# Designing an antibody Fv against a HEPN domain-containing protein

The target is a HEPN domain-containing protein from Candidatus Gottesmanbacteria bacterium.

Target sequence: MNTYIALSSLAMDLDRVSIGLYRKSYKMADRFAEEALKRRREIDGKKVKPYIVKLLGDMERSLKSADNDRKAEDTLMYSTLFQNAALAIK

Starting heavy chain (HC) and light chain (LC), each numbered sequentially: VH: QVQLQQSRAELARPGASVKMSCKASGYTFTSDAMQWVKQRPGQALEWIGYIVIRYGITKNNQKFKDKATLTADKSSSTAYMQLSSLTSDDSAVYYCARLYGLGDYWGQGTTLTVSS VL: DIVLTQSPAILSVTPGDSVSLSCRASQSVRSRLHWYQQRSHESPRLLITYASILLSGIPSRFSGNGSGTDFTLNINSVETEDFGMYFCQQLLSSPWTFGGGTKLEIK

The two are predicted to dock like this:
């Protein structure tokens, strides 16, 4: 398994959640939220910095939120942060 | 190097409109959002809003809903803010900044002076 | 709107002193808090994101901690280039408000 690929894939899934929520395409957002949670399980917490483990947990909590406007902003943020973390490993 | 180059200082009369620019370079312009911030002399920063560049989606502070219009031109990597119905309270420095970038990605500021 | 209250408003210190700047939110912002430095006549400079993540290129004498409503920016052994304004900003709930700032000045 490649941690760069896992973080980058998670970032892409979260970007799709974000735009789905912004455009009120809620079925799309739900599908990619499920994919994000599957991708999160592929990330070994021992292979990333501790702050990333914290952000992954906060991301999981955000995906369970019913507040779609906040969730859209949150998933955009997490997508950006995890993509930057992936690039730092590469 | 990431750079945000803002347009030059503006002098305007009350009731007019101005459109200021923020040209991005050194990163993929469409990969983030751009926020805009107001700072009057000696005062705290005020968040105006953001634009999600890739999709053109905006969100404004309710205080600025009818004051500021945020747009972007992807082909020139430039974000814009138009301020309308200017009053002396609009005299300030206005900054653009990347929203979620990891680094110091603020423009140098554009000073707007509104005087009668 | 979430109000961020920074204290003290002014902090007068000698280079070499260590200081802590406070930012308190009117309701929980979890860890969605940024710290900025603004030197006189300059744009803001991001120091700390997500309450505690130090940005690349920021000196290690800066650190941040806190979550929920109480946040602290620490500066170990203040240097002459550190004098200026410090602002916090929350990014949990729109509008993404800033604190009123703390001015760090030479005693």

All structures and binding outcomes here are computed predictions, and none has been measured.

1. What do HC I57V and LC Y50D/I53Y do to the starting design? Prediction: binding improves. In CDR-L2, LC Y50 lay against target L55 and M77 and hydrogen-bonded to D58 and Y78; the aspartate instead hydrogen-bonds to target Y51. LC Y53 keeps the contact with Y51 and adds K54, while HC V57 in CDR-H2 still meets target Y22. No mutation can take sole credit, and all three carry forward.

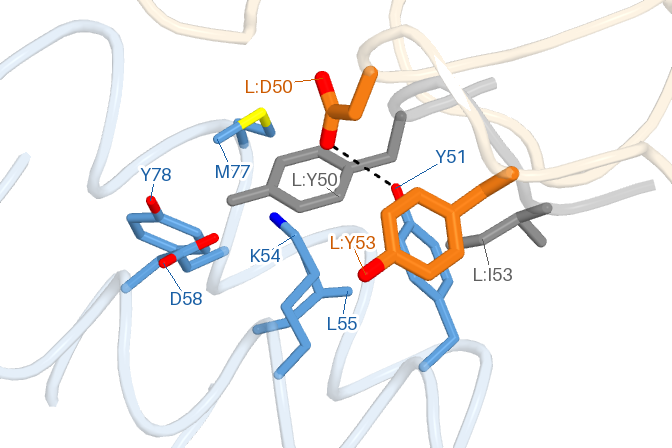
LC Y50D/I53Y near target Y51, K54, L55, D58, M77 and Y78, with old side chains in gray, new ones in orange and target residues in blue. The close-ups each come from a single predicted structure, whose polar contacts are dashed; the text goes by what most predictions agree on, which may be fewer bonds.

2. What happens with LC D50Y alone? Prediction: binding is greatly reduced. The aspartate hydrogen-bonded to target Y51, and with tyrosine back, the antibody has no reliable placement. Tyrosine did fit in the starting design, so its effect probably depends on the surrounding residues. LC D50 stays.

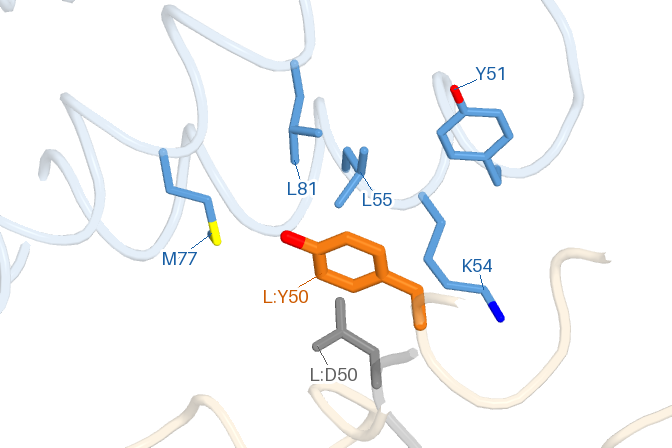
LC D50Y beside target Y51, K54, L55, M77 and L81.

3. How does HC Y100W with LC Y53Q fare? Prediction: computed binding goes down. HC Y100 in CDR-H3 rested on target L76, M77 and T80, and LC Y53 on target Y51 and K54. A bulkier ring or a polar glutamine might disturb these contacts, but the modelled complex is too uncertain to tell. Neither is kept.

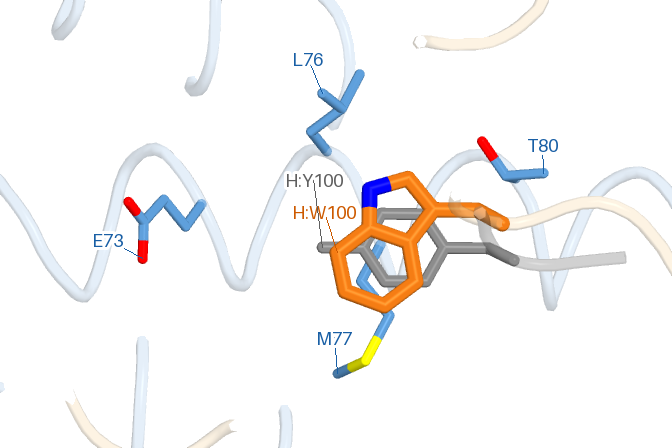
HC Y100W with target E73, L76, M77 and T80.

4. What about HC L99I with LC D50Y/Y53I? Prediction: this variant binds much worse. HC L99 in CDR-H3 had no consistent target contact, and the LC mutations restore the starting CDR-L2, replacing the residues that met target Y51 and K54. No dependable binding position emerges, so contacts cannot explain the drop. The trial 1 design remains the best so far.

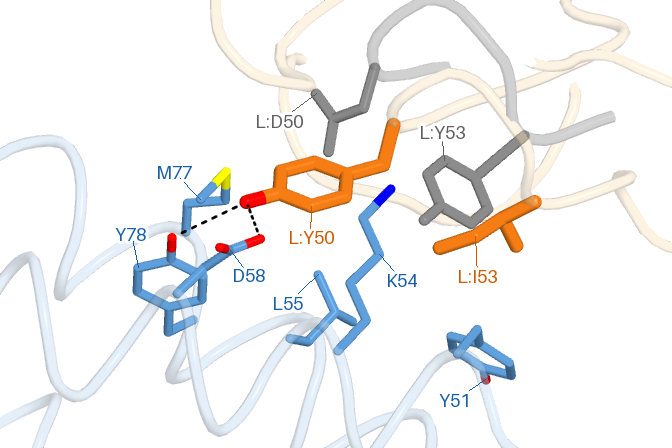
LC D50Y/Y53I among target Y51, K54, L55, D58, M77 and Y78.

5. Does HC V57I change anything? Prediction: binding is strengthened, and the mutation carries forward. Both side chains touch target Y22, but isoleucine's extra carbon may cover the ring better. This suggests that the gain in trial 1 came from the LC pair.

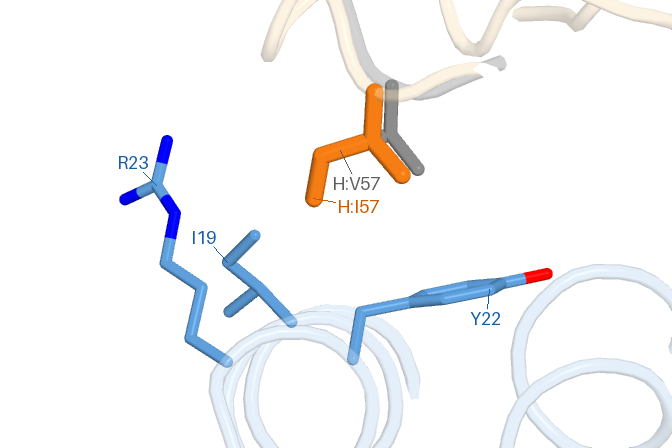
HC V57I next to target I19, Y22 and R23.

6. What is the effect of HC D104S with LC D50Y? Prediction: binding falls sharply, and both are dropped. HC D104 in CDR-H3 made no lasting target contact, whereas LC D50 touched and hydrogen-bonded to target Y51. The variant cannot be placed with confidence. LC D50Y is the likelier cause, since it had a similar effect alone.

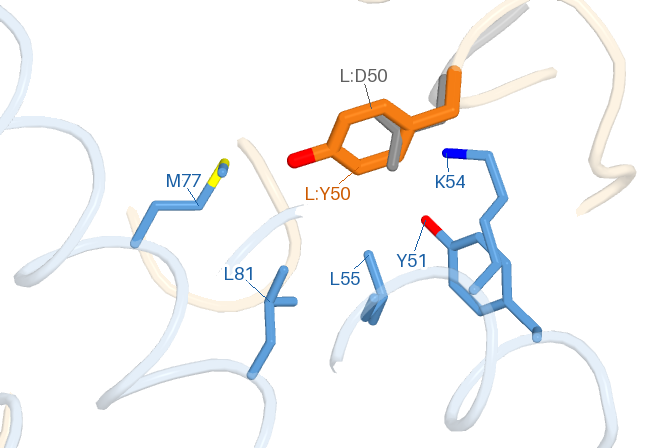
LC D50Y, laid onto the earlier design's pose, with target Y51, K54, L55, M77 and L81.

7. How does HC Y50W with LC R30Y compare? Prediction: binding is much weaker. HC Y50 in CDR-H2 hydrogen-bonded to target Y22 and E73; tryptophan leans on Y22 and L76 but makes neither bond. In CDR-L1, LC R30 sat near the like-charged target R61, and its replacement only grazes target R70. The lost hydrogen bonds may outweigh any relief from repulsion. Both mutations are set aside.

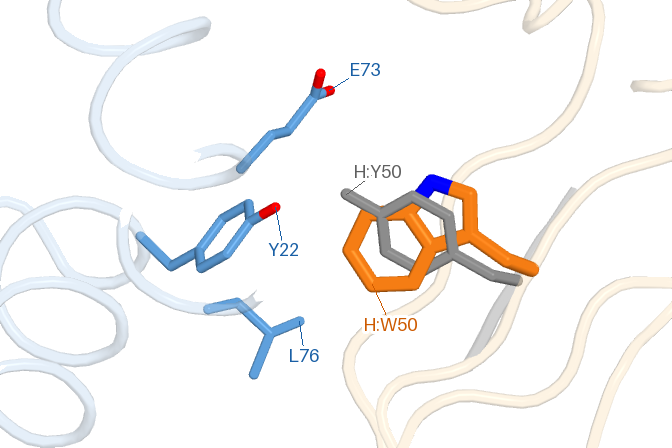
HC Y50W beside target Y22, E73 and L76.

8. What comes of LC Y53I/L92G? Prediction: computed binding goes up, giving a new best design so far. LC Y53 touched target Y51, and isoleucine meets both Y51 and L55, a good match for nonpolar surface. In CDR-L3, leucine's side-chain contact with target R70 gives way to a hydrogen bond from the glycine backbone. LC R30 also gains contact with R70 and a salt bridge to target D74. Either mutation could be responsible.

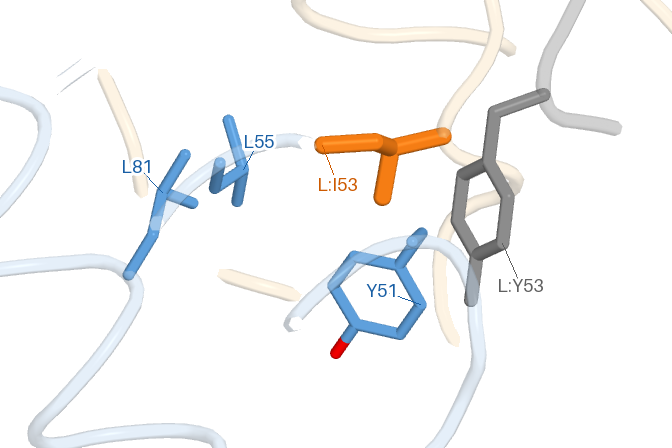
LC Y53I with target Y51, L55 and L81.

9. What does HC Y55F do? Prediction: it greatly diminishes binding. This CDR-H2 tyrosine hydrogen-bonded to target D15 and lay against D15 and I19. Phenylalanine lacks the hydroxyl and sits against I19, Y22 and R23 instead, while HC Y50, V52 and I57 each lose contact with part of the target. The bond to D15 probably helps hold the whole loop in place, and tyrosine stays.

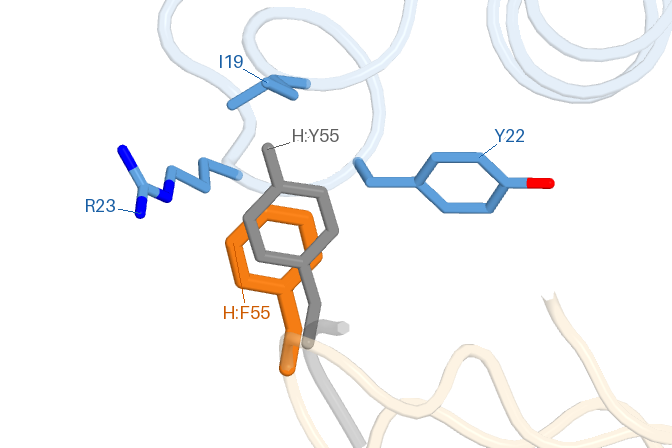
HC Y55F near target I19, Y22 and R23, with the old binder laid onto the new pose.

10. And LC R30W? Prediction: binding is reduced. Tryptophan keeps the contact with target R70 and removes the pairing of like charges there, but it gives up the salt bridge to target D74. That bridge appears to be worth more than the repulsion costs, so arginine is retained.

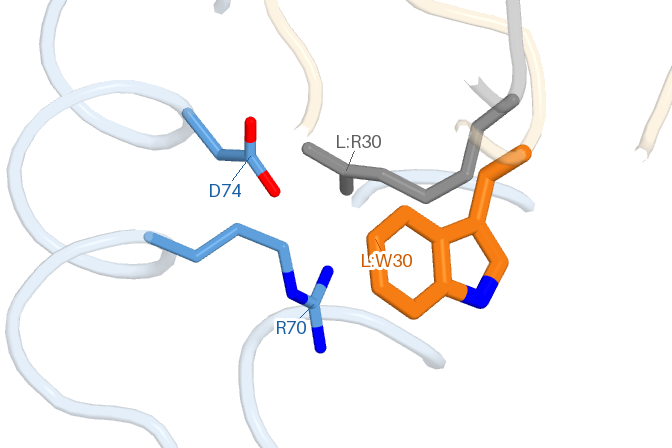
LC R30W beside target R70 and D74.

11. What follows from HC Y50L/K59R with LC I53Y? Prediction: computed binding drops steeply. HC L50 loses the tyrosine's hydrogen bonds to target Y22 and E73 and makes no regular contact. HC R59 in CDR-H2 preserves lysine's salt bridge to E73 and also touches Y22, while LC Y53 keeps target Y51 but loses L55. Losing HC Y50 is a plausible cause, though it is not isolated. None of these is kept.

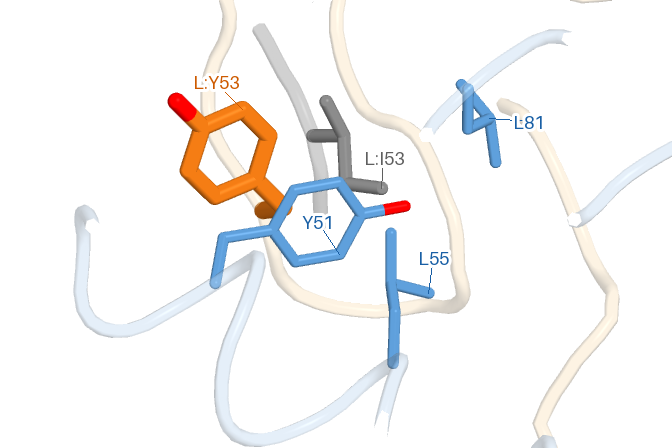
LC I53Y with target Y51, L55 and L81.

12. How does HC L102F with LC S31L perform? Prediction: it binds far worse and is discarded. HC L102 in CDR-H3 rested on target L81, whereas phenylalanine meets target Y51, N84 and A85, perhaps because it cannot fit the same spot. In CDR-L1, LC S31 only brushed target K54 and D58, and leucine only brushes D58. LC R30 also loses its close contact with target R70.

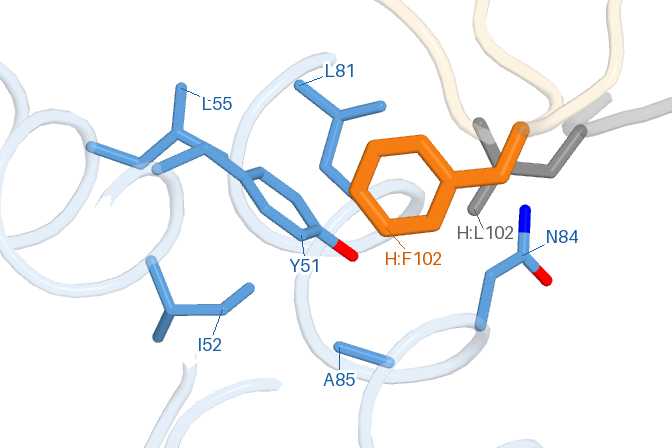
HC L102F among target Y51, I52, L55, L81, N84 and A85.

13. What happens with HC K59R/L102E? Prediction: binding weakens greatly. This time HC R59 touches target Y22 without forming lysine's salt bridge to E73. HC E102 leaves target L81 for N84, as might be expected of a charged group beside a hydrophobic residue. Either loss could matter, and the trial 8 design remains the best so far.

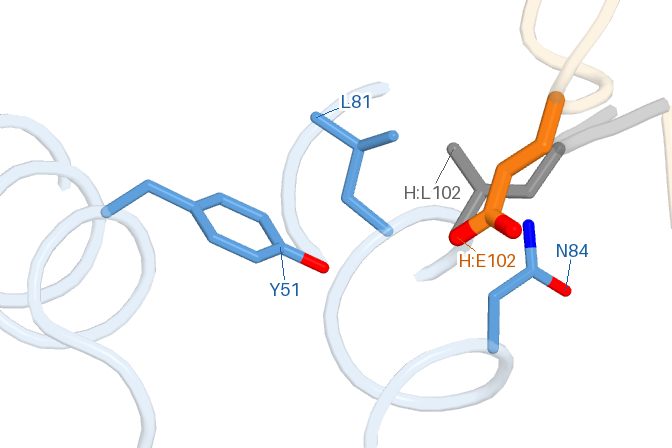
HC L102E near target Y51, L81 and N84.

14. What about HC D32H/Y50R with LC G92Y? Prediction: binding is much reduced. HC R50 still hydrogen-bonds to target Y22 and forms a salt bridge to E73, but lacks the ring's snug contact with both. HC 32 in CDR-H1 skims target T80 before and after, also brushing N84 as histidine. LC Y92 keeps the backbone bond to target R70 and leans on it, while LC R30 loses that contact. Polar bonds alone may not replace HC Y50, though the cause is not isolated. The set is dropped.

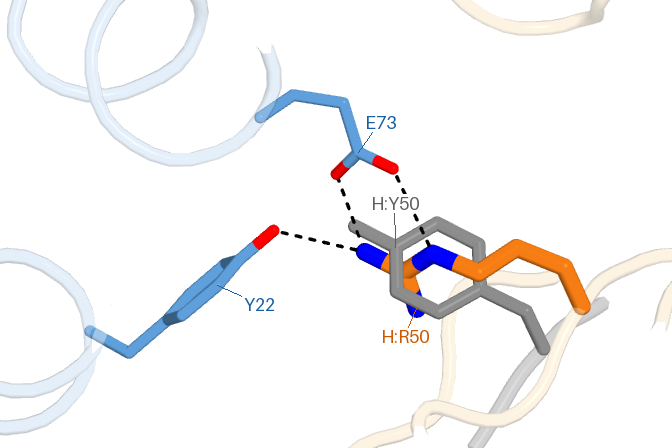
HC Y50R with target Y22 and E73.

15. What does HC R54F do? Prediction: it diminishes binding. The CDR-H2 arginine formed a salt bridge with target D15, and the uncharged phenylalanine finds no stable partner. HC L102 also slips off target L81. The lost charge pair is the simplest explanation, and arginine stays.

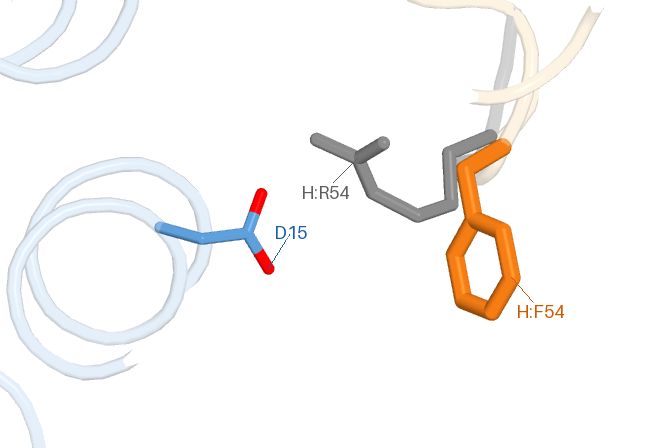
HC R54F beside target D15.

16. How does HC D32N/Y50V turn out? Prediction: computed binding goes down a long way. Valine is short and has no hydroxyl, and it loses the tyrosine's hold on target Y22 and E73. HC N32 stays at the fringe near target T80, now brushing N84 too, and HC L102 loses target L81. HC Y50V is the likelier cause, and neither mutation is kept.

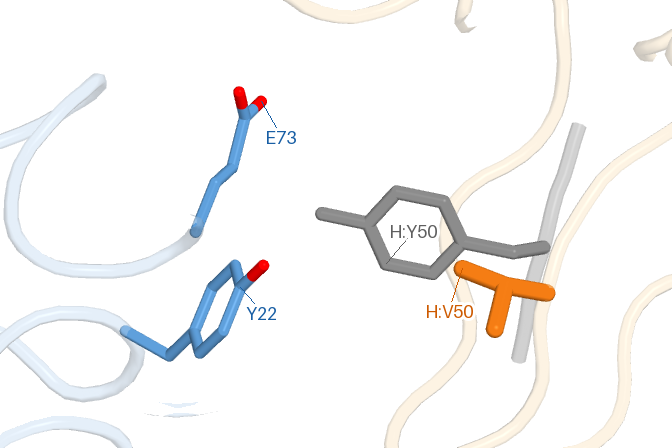
HC Y50V with target Y22 and E73.

17. What is the effect of LC G92D/W96M? Prediction: the pair boosts binding and carries forward. Glycine offered target R70 a backbone hydrogen bond, whereas aspartate lies against it and forms a salt bridge. LC M96, also in CDR-L3, touches target E73 as tryptophan did. Elsewhere, LC S94 gains a backbone bond to E73, and HC S31 and D32 engage target T80. The new charge pair is an appealing explanation, but the methionine may contribute too.

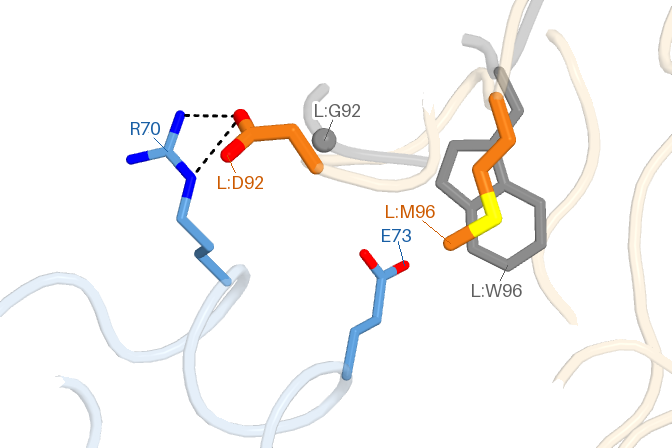
LC G92D/W96M beside target R70 and E73.

18. What comes of HC R54Y with LC S31D/D92E? Prediction: binding is far weaker, and the antibody sits differently on the target. HC Y54 exchanges the salt bridge to target D15 for contact with Y22. LC 31, which only grazed target K54, now pairs with target R31, and LC E92 leaves target R70 for S9 and R39. These new partners belong to a different pose, so they say little about each mutation. All three are dropped.

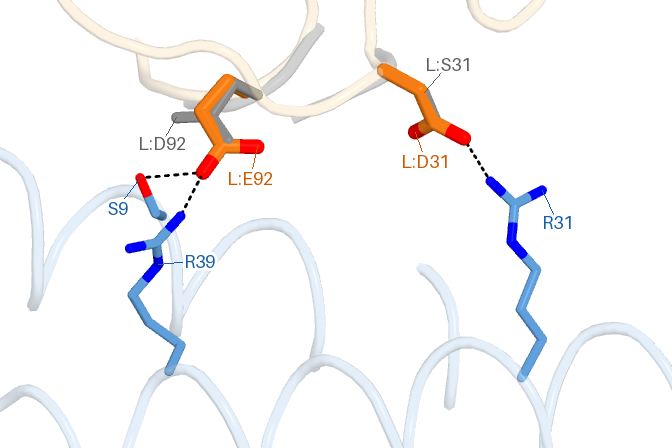
LC D92E/S31D near target S9, R31 and R39, with the old binder laid onto the new pose.

The best design overall comes from trial 17. It differs from the start by LC Y50D/L92D/W96M and is predicted to bind far better, with a confidently modelled interface.

Final sequence: VH: QVQLQQSRAELARPGASVKMSCKASGYTFTSDAMQWVKQRPGQALEWIGYIVIRYGITKNNQKFKDKATLTADKSSSTAYMQLSSLTSDDSAVYYCARLYGLGDYWGQGTTLTVSS VL: DIVLTQSPAILSVTPGDSVSLSCRASQSVRSRLHWYQQRSHESPRLLITDASILLSGIPSRFSGNGSGTDFTLNINSVETEDFGMYFCQQLDSSPMTFGGGTKLEIK

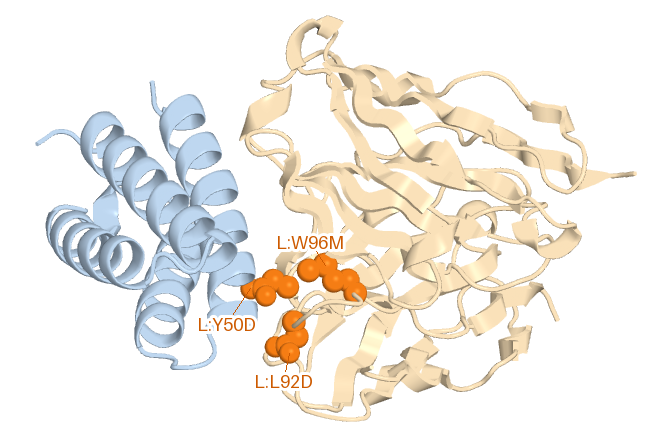
The final complex, with the target in pale blue, the binder in pale orange and side chains that differ from the start as orange spheres.

On this target's helical surface, the predictions favor a CDR-H2 that combines polar bonds with close packing. Single mutations support arginine at HC 54 and tyrosine at HC 55, both engaging target D15, and isoleucine over valine at HC 57, against target I19 and Y22. HC Y50 bonds to target Y22 and E73, and HC K59 pairs with E73. Every variant replacing either is predicted to bind much worse, although each carries other mutations.

The more hydrophobic patch appears to suit tyrosine at HC 100, over target L76, M77 and T80, and leucine at HC 102, against target Y51 and L81. Isoleucine at LC 53 also meets Y51.

In the light chain, the predictions favor complementary charges: LC R30 with target D74, LC D50 with target K54 and LC D92 with target R70, the last introduced together with LC M96. They argue against restoring tyrosine at LC 50, removing the hydroxyl at HC 55, or trading the salt-bridging arginines at HC 54 and LC 30 for aromatic rings.